# Binding a SWIM zinc finger protein with a helical minibinder

The target is a SWIM zinc finger family protein from *Thomasclavelia spiroformis*, possibly a single domain of it.

Target sequence: MHWENMFREIILNRGYEYYVYDAVILENVTKNFIEAIVSVNKEYEVAIILEHDEIVDMHCLCPYAKKGYNCKHMAVVLYKWKELNQSAYEISNEDHLIDQEDAELSNMIKNTSYDRIYNFLYDNLKNDSKLLTKFKEYINKQNNDINKYKKEINQIVKSYLGRNQFISYYQANDSIYDGKLYISRCCNDDR

The site spans strands, helices and nearby loops. The binder has 63 residues, with two helices joined by a long acidic loop.

Starting binder: SMLELLRAIRLMKYALMGEGEGDDDDDDDDDAELPISPQNAALIKALQELYYRVARTFAAQNQ

Backbone model:
Amino acid sequence: MHWENMFREIILNRGYEYYVYDAVILENVTKNFIEAIVSVNKEYEVAIILEHDEIVDMHCLCPYAKKGYNCKHMAVVLYKWKELNQSAYEISNEDHLIDQEDAELSNMIKNTSYDRIYNFLYDNLKNDSKLLTKFKEYINKQNNDINKYKKEINQIVKSYLGRNQFISYYQANDSIYDGKLYISRCCNDDR
Amino acid sequence: SMLELLRAIRLMKYALMGEGEGDDDDDDDDDAELPISPQNAALIKALQELYYRVARTFAAQNQ
Repeated sequence: MHWENMFREIILNRGYEYYVYDAVILENVTKNFIEAIVSVNKEYEVAIILEHDEIVDMHCLCPYAKKGYNCKHMAVVLYKWKELNQSAYEISNEDHLIDQEDAELSNMIKNTSYDRIYNFLYDNLKNDSKLLTKFKEYINKQNNDINKYKKEINQIVKSYLGRNQFISYYQANDSIYDGKLYISRCCNDDR
Repeated sequence: SMLELLRAIRLMKYALMGEGEGDDDDDDDDDAELPISPQNAALIKALQELYYRVARTFAAQNQ
């Protein structure tokens, strides 16, 4: 993965300066999620979400990120993450072999067209009832988690904004981002 | 999808954070924070905590 291409060159340079200054602490690093704090003058929480070794979302509350750009705080986290991955790779031969097998499987799936994956999955689910049961359970859990979190969003919004304040705010500001539209829909039932 | 939910929560937080969306070019090194009302600050904090819980669930589903 070549994440540097996601950033403007000047942002990479500023991020590298923060990285050399050691302005970042990685709080949690997993295969799919990086949590970090970047601090020079102010403290910013950064989240980076990965799926199949690709960055699928990056989050920071700084003004530049709010405008939709990839900020230097995100870059700092990725520089530090790259450093730690290189160190771990060089230390472990057994972990290297396991990681190589996982990477080969991931690449094989990524390089397979959607239609071929669909046909393989369908044929196997149709012909293997145990696998079909597992797949149904997997899909049901995902849907239940999504519905659970939608309910939590609604509860948070209702508890903090009150019916009249929230409706006035979003009605007066009709610029539609997905988040603004979602909040508006969540609060309509209060009337 | 779970990823769409994460992006929606992020956009809701952004919508609550500031008033002017000035185009300040690439001057992101000021580390300036936008003024946030106390009501919006509490909501942003609650949405921030939810974002991280959703992100951890998403990450666990992909292992």

All structures and effects on binding here are computed by judging modelled interfaces, not measured. Replaced residues belong to the binder, and their partners to the target. The starting binder is the first lead.

## The strand face and the acidic loop

The first mutant combines R10E and A55L. In the first helix, R10 forms a salt bridge with target D57 and rests on H59; in the second, A55 lies against F33. Predicted affinity falls sharply, and no reliable pose emerges. Glutamate may repel D57, or leucine may crowd F33, but the effects cannot be separated.

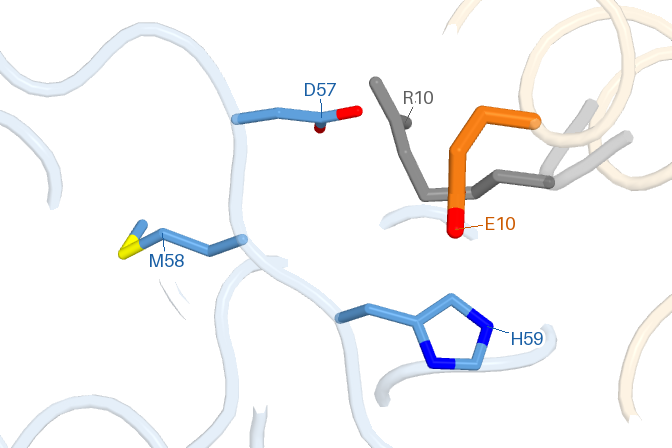
R10E beside D57, M58 and H59, with the old side chain gray, the new one orange and target residues blue. Only one of the repeated predictions is pictured each time, with dashes for its possible hydrogen bonds; the text goes by what most predictions agree on, which may be fewer bonds.

Q39Y alters a second-helix residue that grazes target Y160. Predicted affinity holds steady. Tyrosine also only brushes Y160, so its ring apparently adds little packing.

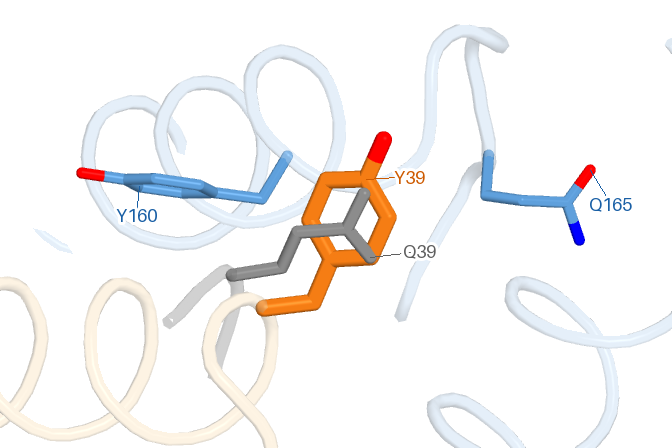
Q39Y with target Y160 and Q165.

D28E lengthens a loop aspartate that packs on target Y64 and holds K72 through a salt bridge and a backbone hydrogen bond. Predicted affinity barely changes. Glutamate keeps no stable contact, suggesting that this attachment is dispensable.

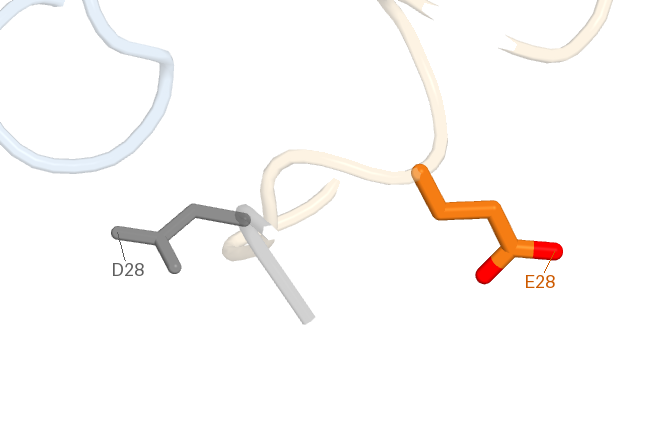
D28E, with the old binder overlaid on the new pose and no target residue near enough to draw.

L3T and Y52K come together. First-helix L3 touches target V56, while second-helix Y52 covers F33, E35 and A47. Predicted affinity falls below that of the current lead. Threonine still meets V56, but lysine trades the ring's contacts for a salt bridge with E45. Lost aromatic packing is a plausible cause, although the smaller threonine may contribute.

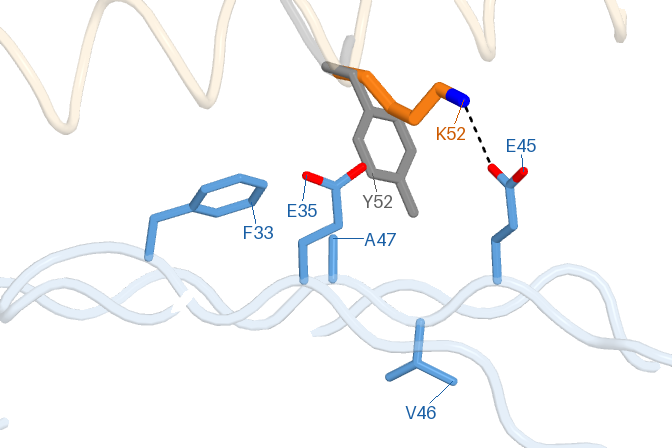
Y52K among target F33, E35, E45 and A47.

## The target's helices and the binder's loop

R53E reverses the charge of a second-helix residue that forms a salt bridge with target E152. Predicted affinity drops steeply, leaving no dependable pose. An attraction has probably become repulsion between acids.

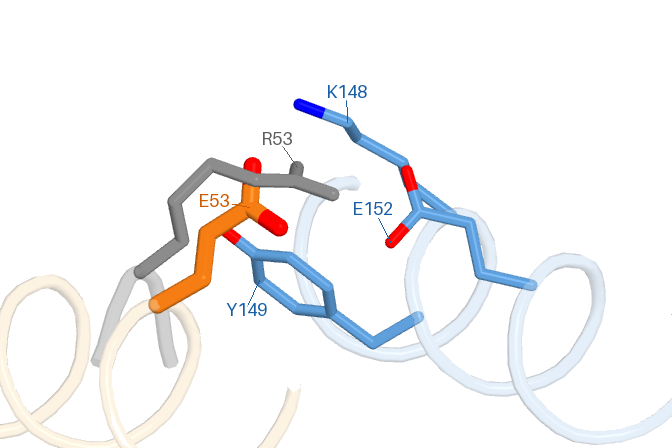
R53E near target K148, Y149 and E152.

In I9Y, the first helix exchanges an isoleucine that packs against target I153. The result is a large fall in predicted affinity, with no trustworthy model of the complex. A bulky ring with a polar tip likely fits poorly in this hydrophobic space.

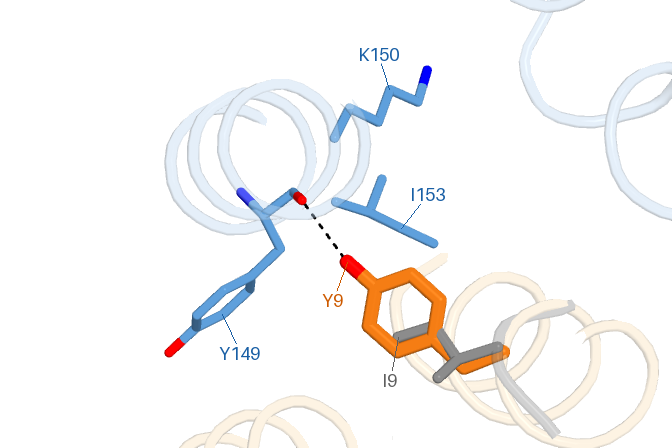
I9Y beside target Y149, K150 and I153.

D24E extends a loop residue that skims target K67. Predicted affinity stays level. Glutamate skims Y69 instead, consistent with a loosely placed segment.

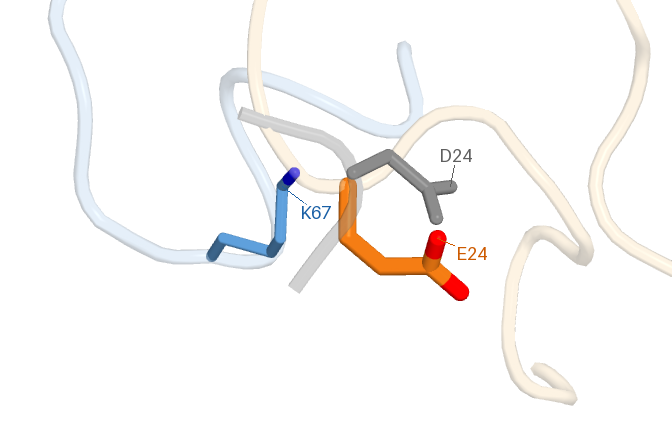
D24E with target K67.

The next mutant pairs D29I in the loop with A42F in the second helix. D29 lightly touches target Y18 and K72, and A42 sits on Y160. Predicted affinity falls. Isoleucine grazes P63, phenylalanine remains on Y160, and binder L50 loses contact with I156. The larger ring may displace the helix, but the loop replacement could also be responsible.

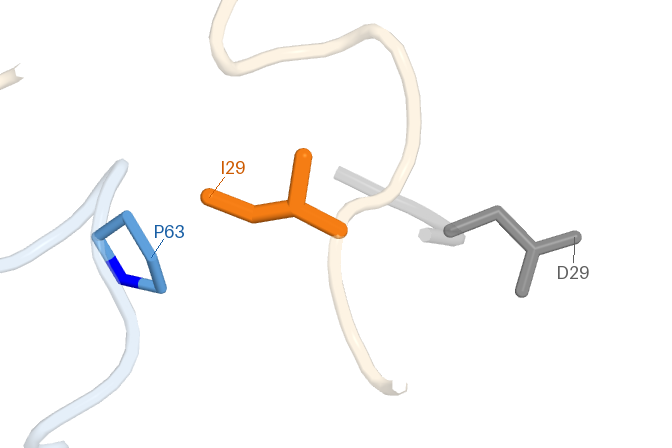
D29I near target P63, with the old binder overlaid on the new pose.

## Along the second helix

V54Q and Q61H change a valine lying on target Y149 and a glutamine hydrogen-bonded to D145. Predicted affinity falls far, and the pose becomes uncertain. Placing a polar amide in hydrophobic packing could be costly, though neither replacement is tested alone.

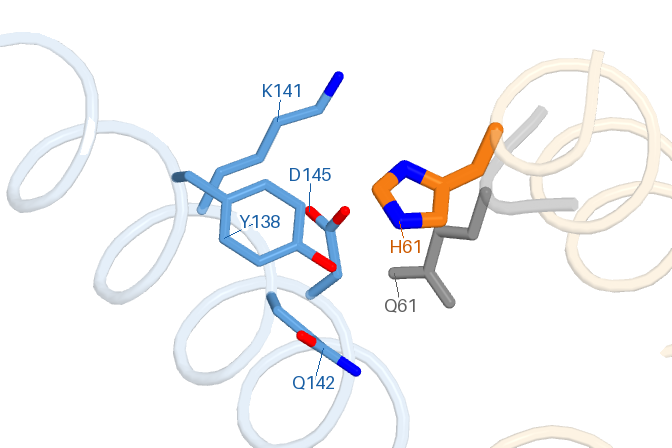
Q61H among target Y138, K141, Q142 and D145.

D27A accompanies Q39R. Loop residue D27 scarcely reaches target R14, and Q39 only grazes Y160. Predicted affinity rises, and this mutant becomes the current lead, carrying both replacements forward. Alanine has no lasting contact, whereas arginine packs on Y160 and L161; binder L16 also meets I183. Arginine's long, flexible stem may settle where tyrosine did not, but removing the loop charge could help too.

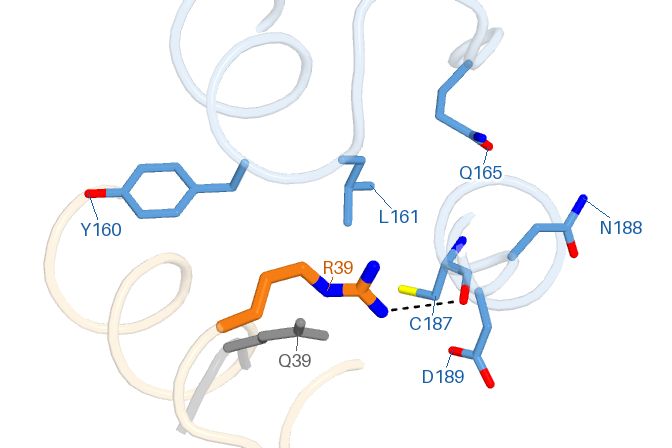
Q39R with target Y160, L161, Q165 and D189.

Q48W replaces a glutamine that hydrogen-bonds to target E45 and H59. A steep fall in predicted affinity follows, without a credible pose. Tryptophan is probably too large here and unable to reproduce the amide's bonding.

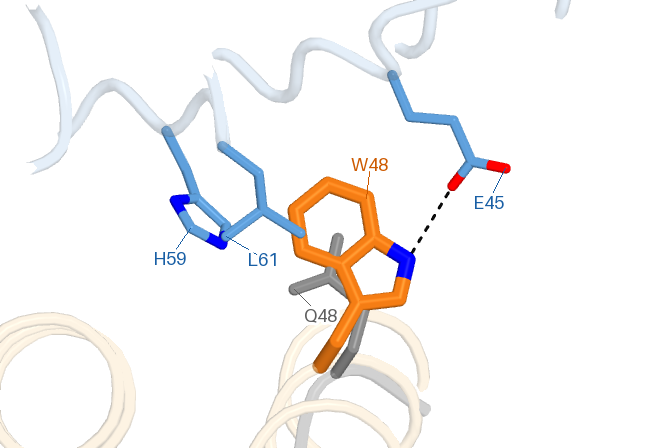
Q48W beside target E45, H59 and L61.

L16I and A55E alter a first-helix leucine against target I183 and the alanine against F33. Predicted affinity plunges, and no pose is convincing. Glutamate would bring charge to an aromatic surface near target E35, while branched isoleucine could disturb the helix. Either might explain the loss.

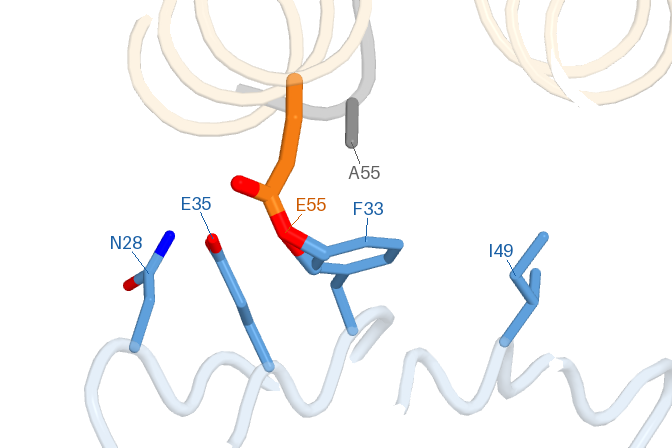
A55E among target N28, F33, E35 and I49.

L43M changes a leucine nestled among target I156, V157, Y160 and L161. Here predicted affinity rises, making this mutant the current lead. Methionine keeps the same partners, while binder L5 shifts from I153 to I146. A more flexible side chain may fit better, although the contacts alone do not explain the gain.

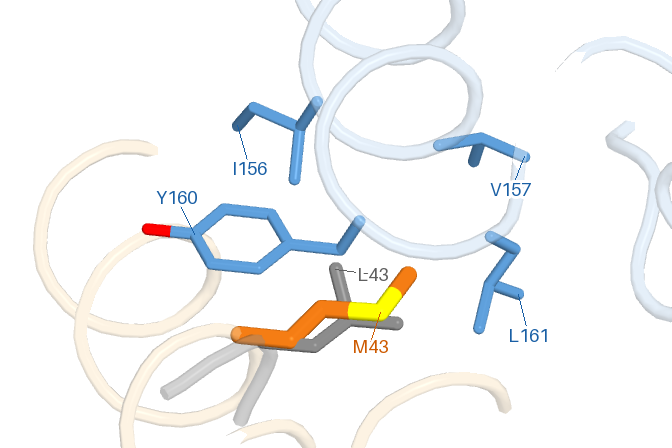
L43M with target I156, V157, Y160 and L161.

## Around both helices and the start of the loop

A8L and G20P involve a first-helix alanine without steady target contact and a loop glycine that brushes K66. Predicted affinity rises over the current lead, and both replacements are kept. Leucine just reaches I153 and I183, while proline packs on P63, K66 and K67. Target K66 also gains a salt bridge with binder E19 and a hydrogen bond with the backbone of binder Y14, though binder Y51 loses its bond to D57. Proline may stiffen the loop in a useful shape, but its share of the gain is not isolated.

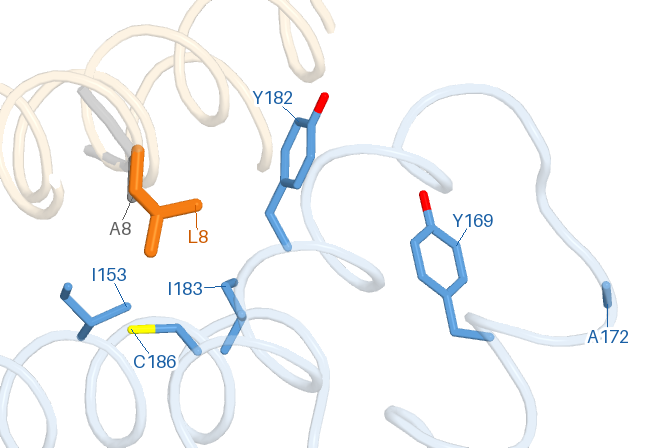
A8L near target I153, Y182 and I183.

Q61E makes an acid of the glutamine that bonds to target D145. Predicted affinity is essentially unchanged. Glutamate forms a salt bridge with K141 and touches Q142, but lies close to the like charge of D145, so attraction and repulsion may cancel.

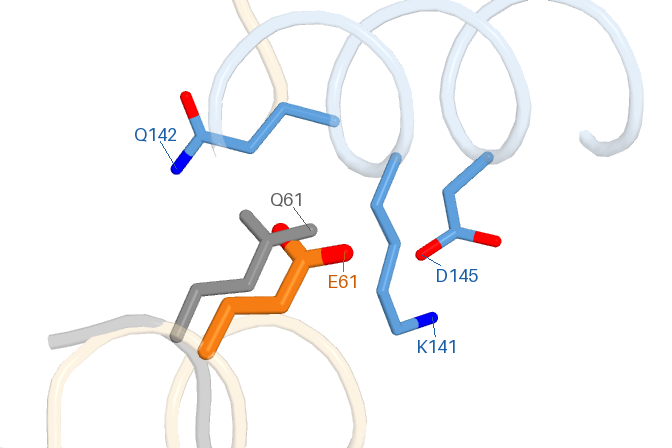
Q61E with target K141, Q142 and D145.

K13Y is combined with L34M. First-helix K13 hydrogen-bonds to target H59 and packs on H59 and L61, while loop residue L34 touches P63. Predicted affinity falls heavily. Tyrosine preserves the lysine's contacts, but methionine has no steady partner. Binder Y14 and E19 lose their new bonds to K66, and binder R39 leaves Y160. These losses may outweigh contacts gained elsewhere, but cannot be assigned to either replacement.

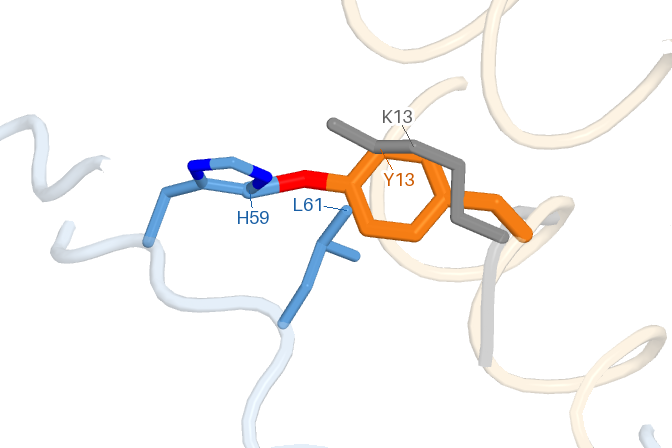
K13Y beside target H59 and L61.

A55G removes the methyl group resting on target F33. Predicted affinity remains about the same. Glycine hardly touches the ring, and binder D25 gains backbone hydrogen bonds to R8 and Y64. The methyl seems expendable; whether the larger residues tried here were harmful remains open, since each came with another replacement.

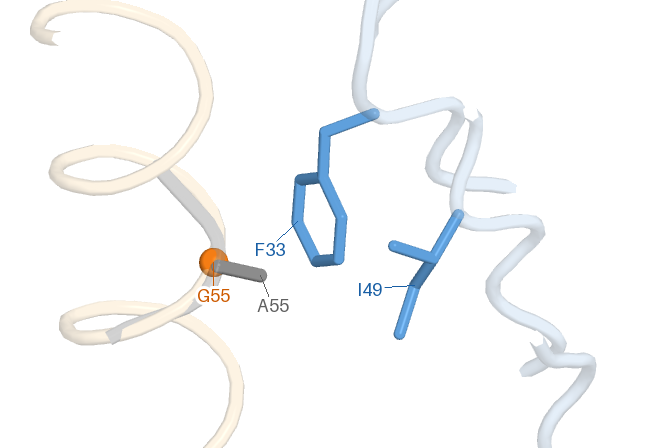
A55G with target F33 and I49.

A55G returns alongside M2L, which changes a first-helix methionine lying on target D145, I146 and Y149. Predicted affinity shows little movement, so the current lead stands. Glycine again only brushes F33, and leucine retains I146 and Y149 without D145. Keeping the hydrophobic contacts appears sufficient.

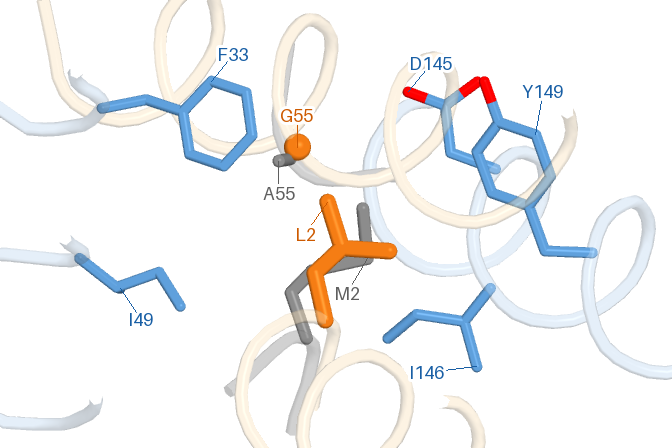
M2L and A55G with target F33, I49, D145, I146 and Y149.

## The whole interface

The best design carries A8L, G20P, D27A, Q39R and L43M. Its interface is modelled with confidence, and its predicted affinity is far above that of the starting binder.

Final binder: SMLELLRLIRLMKYALMGEPEGDDDDADDDDAELPISPRNAAMIKALQELYYRVARTFAAQNQ

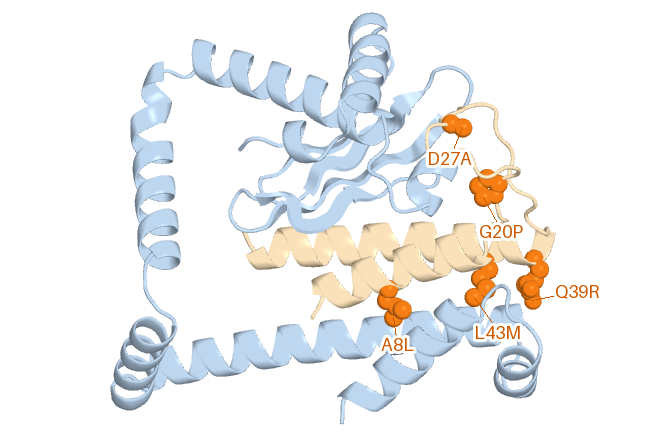
The final complex, with the target pale blue, the binder pale orange and side chains that differ from the start as orange spheres.

Along the target's helices, the predictions favor fitted aliphatic side chains: binder I9 against I153 and M43 against I156, V157, Y160 and L161. They also favor a positive charge at binder position 53, opposite E152, and the amide of binder Q48 near E45. Large rings at binder positions 9 and 48, or an acid at 53, are best avoided.

Paired replacements give more tentative support for keeping binder R10 opposite D57, aromatic Y52 over F33, hydrophobic V54 on Y149, K13 and L34 near H59 and P63, and small residues at 42 and 55. Binder R39 beside Y160 and P20 beside K66 are likewise favored in combination, with A27 and L8 respectively. The acidic loop tolerates glutamate at 24 and 28, but the predicted interface appears to rest mainly on close-fitting helices and matched charges.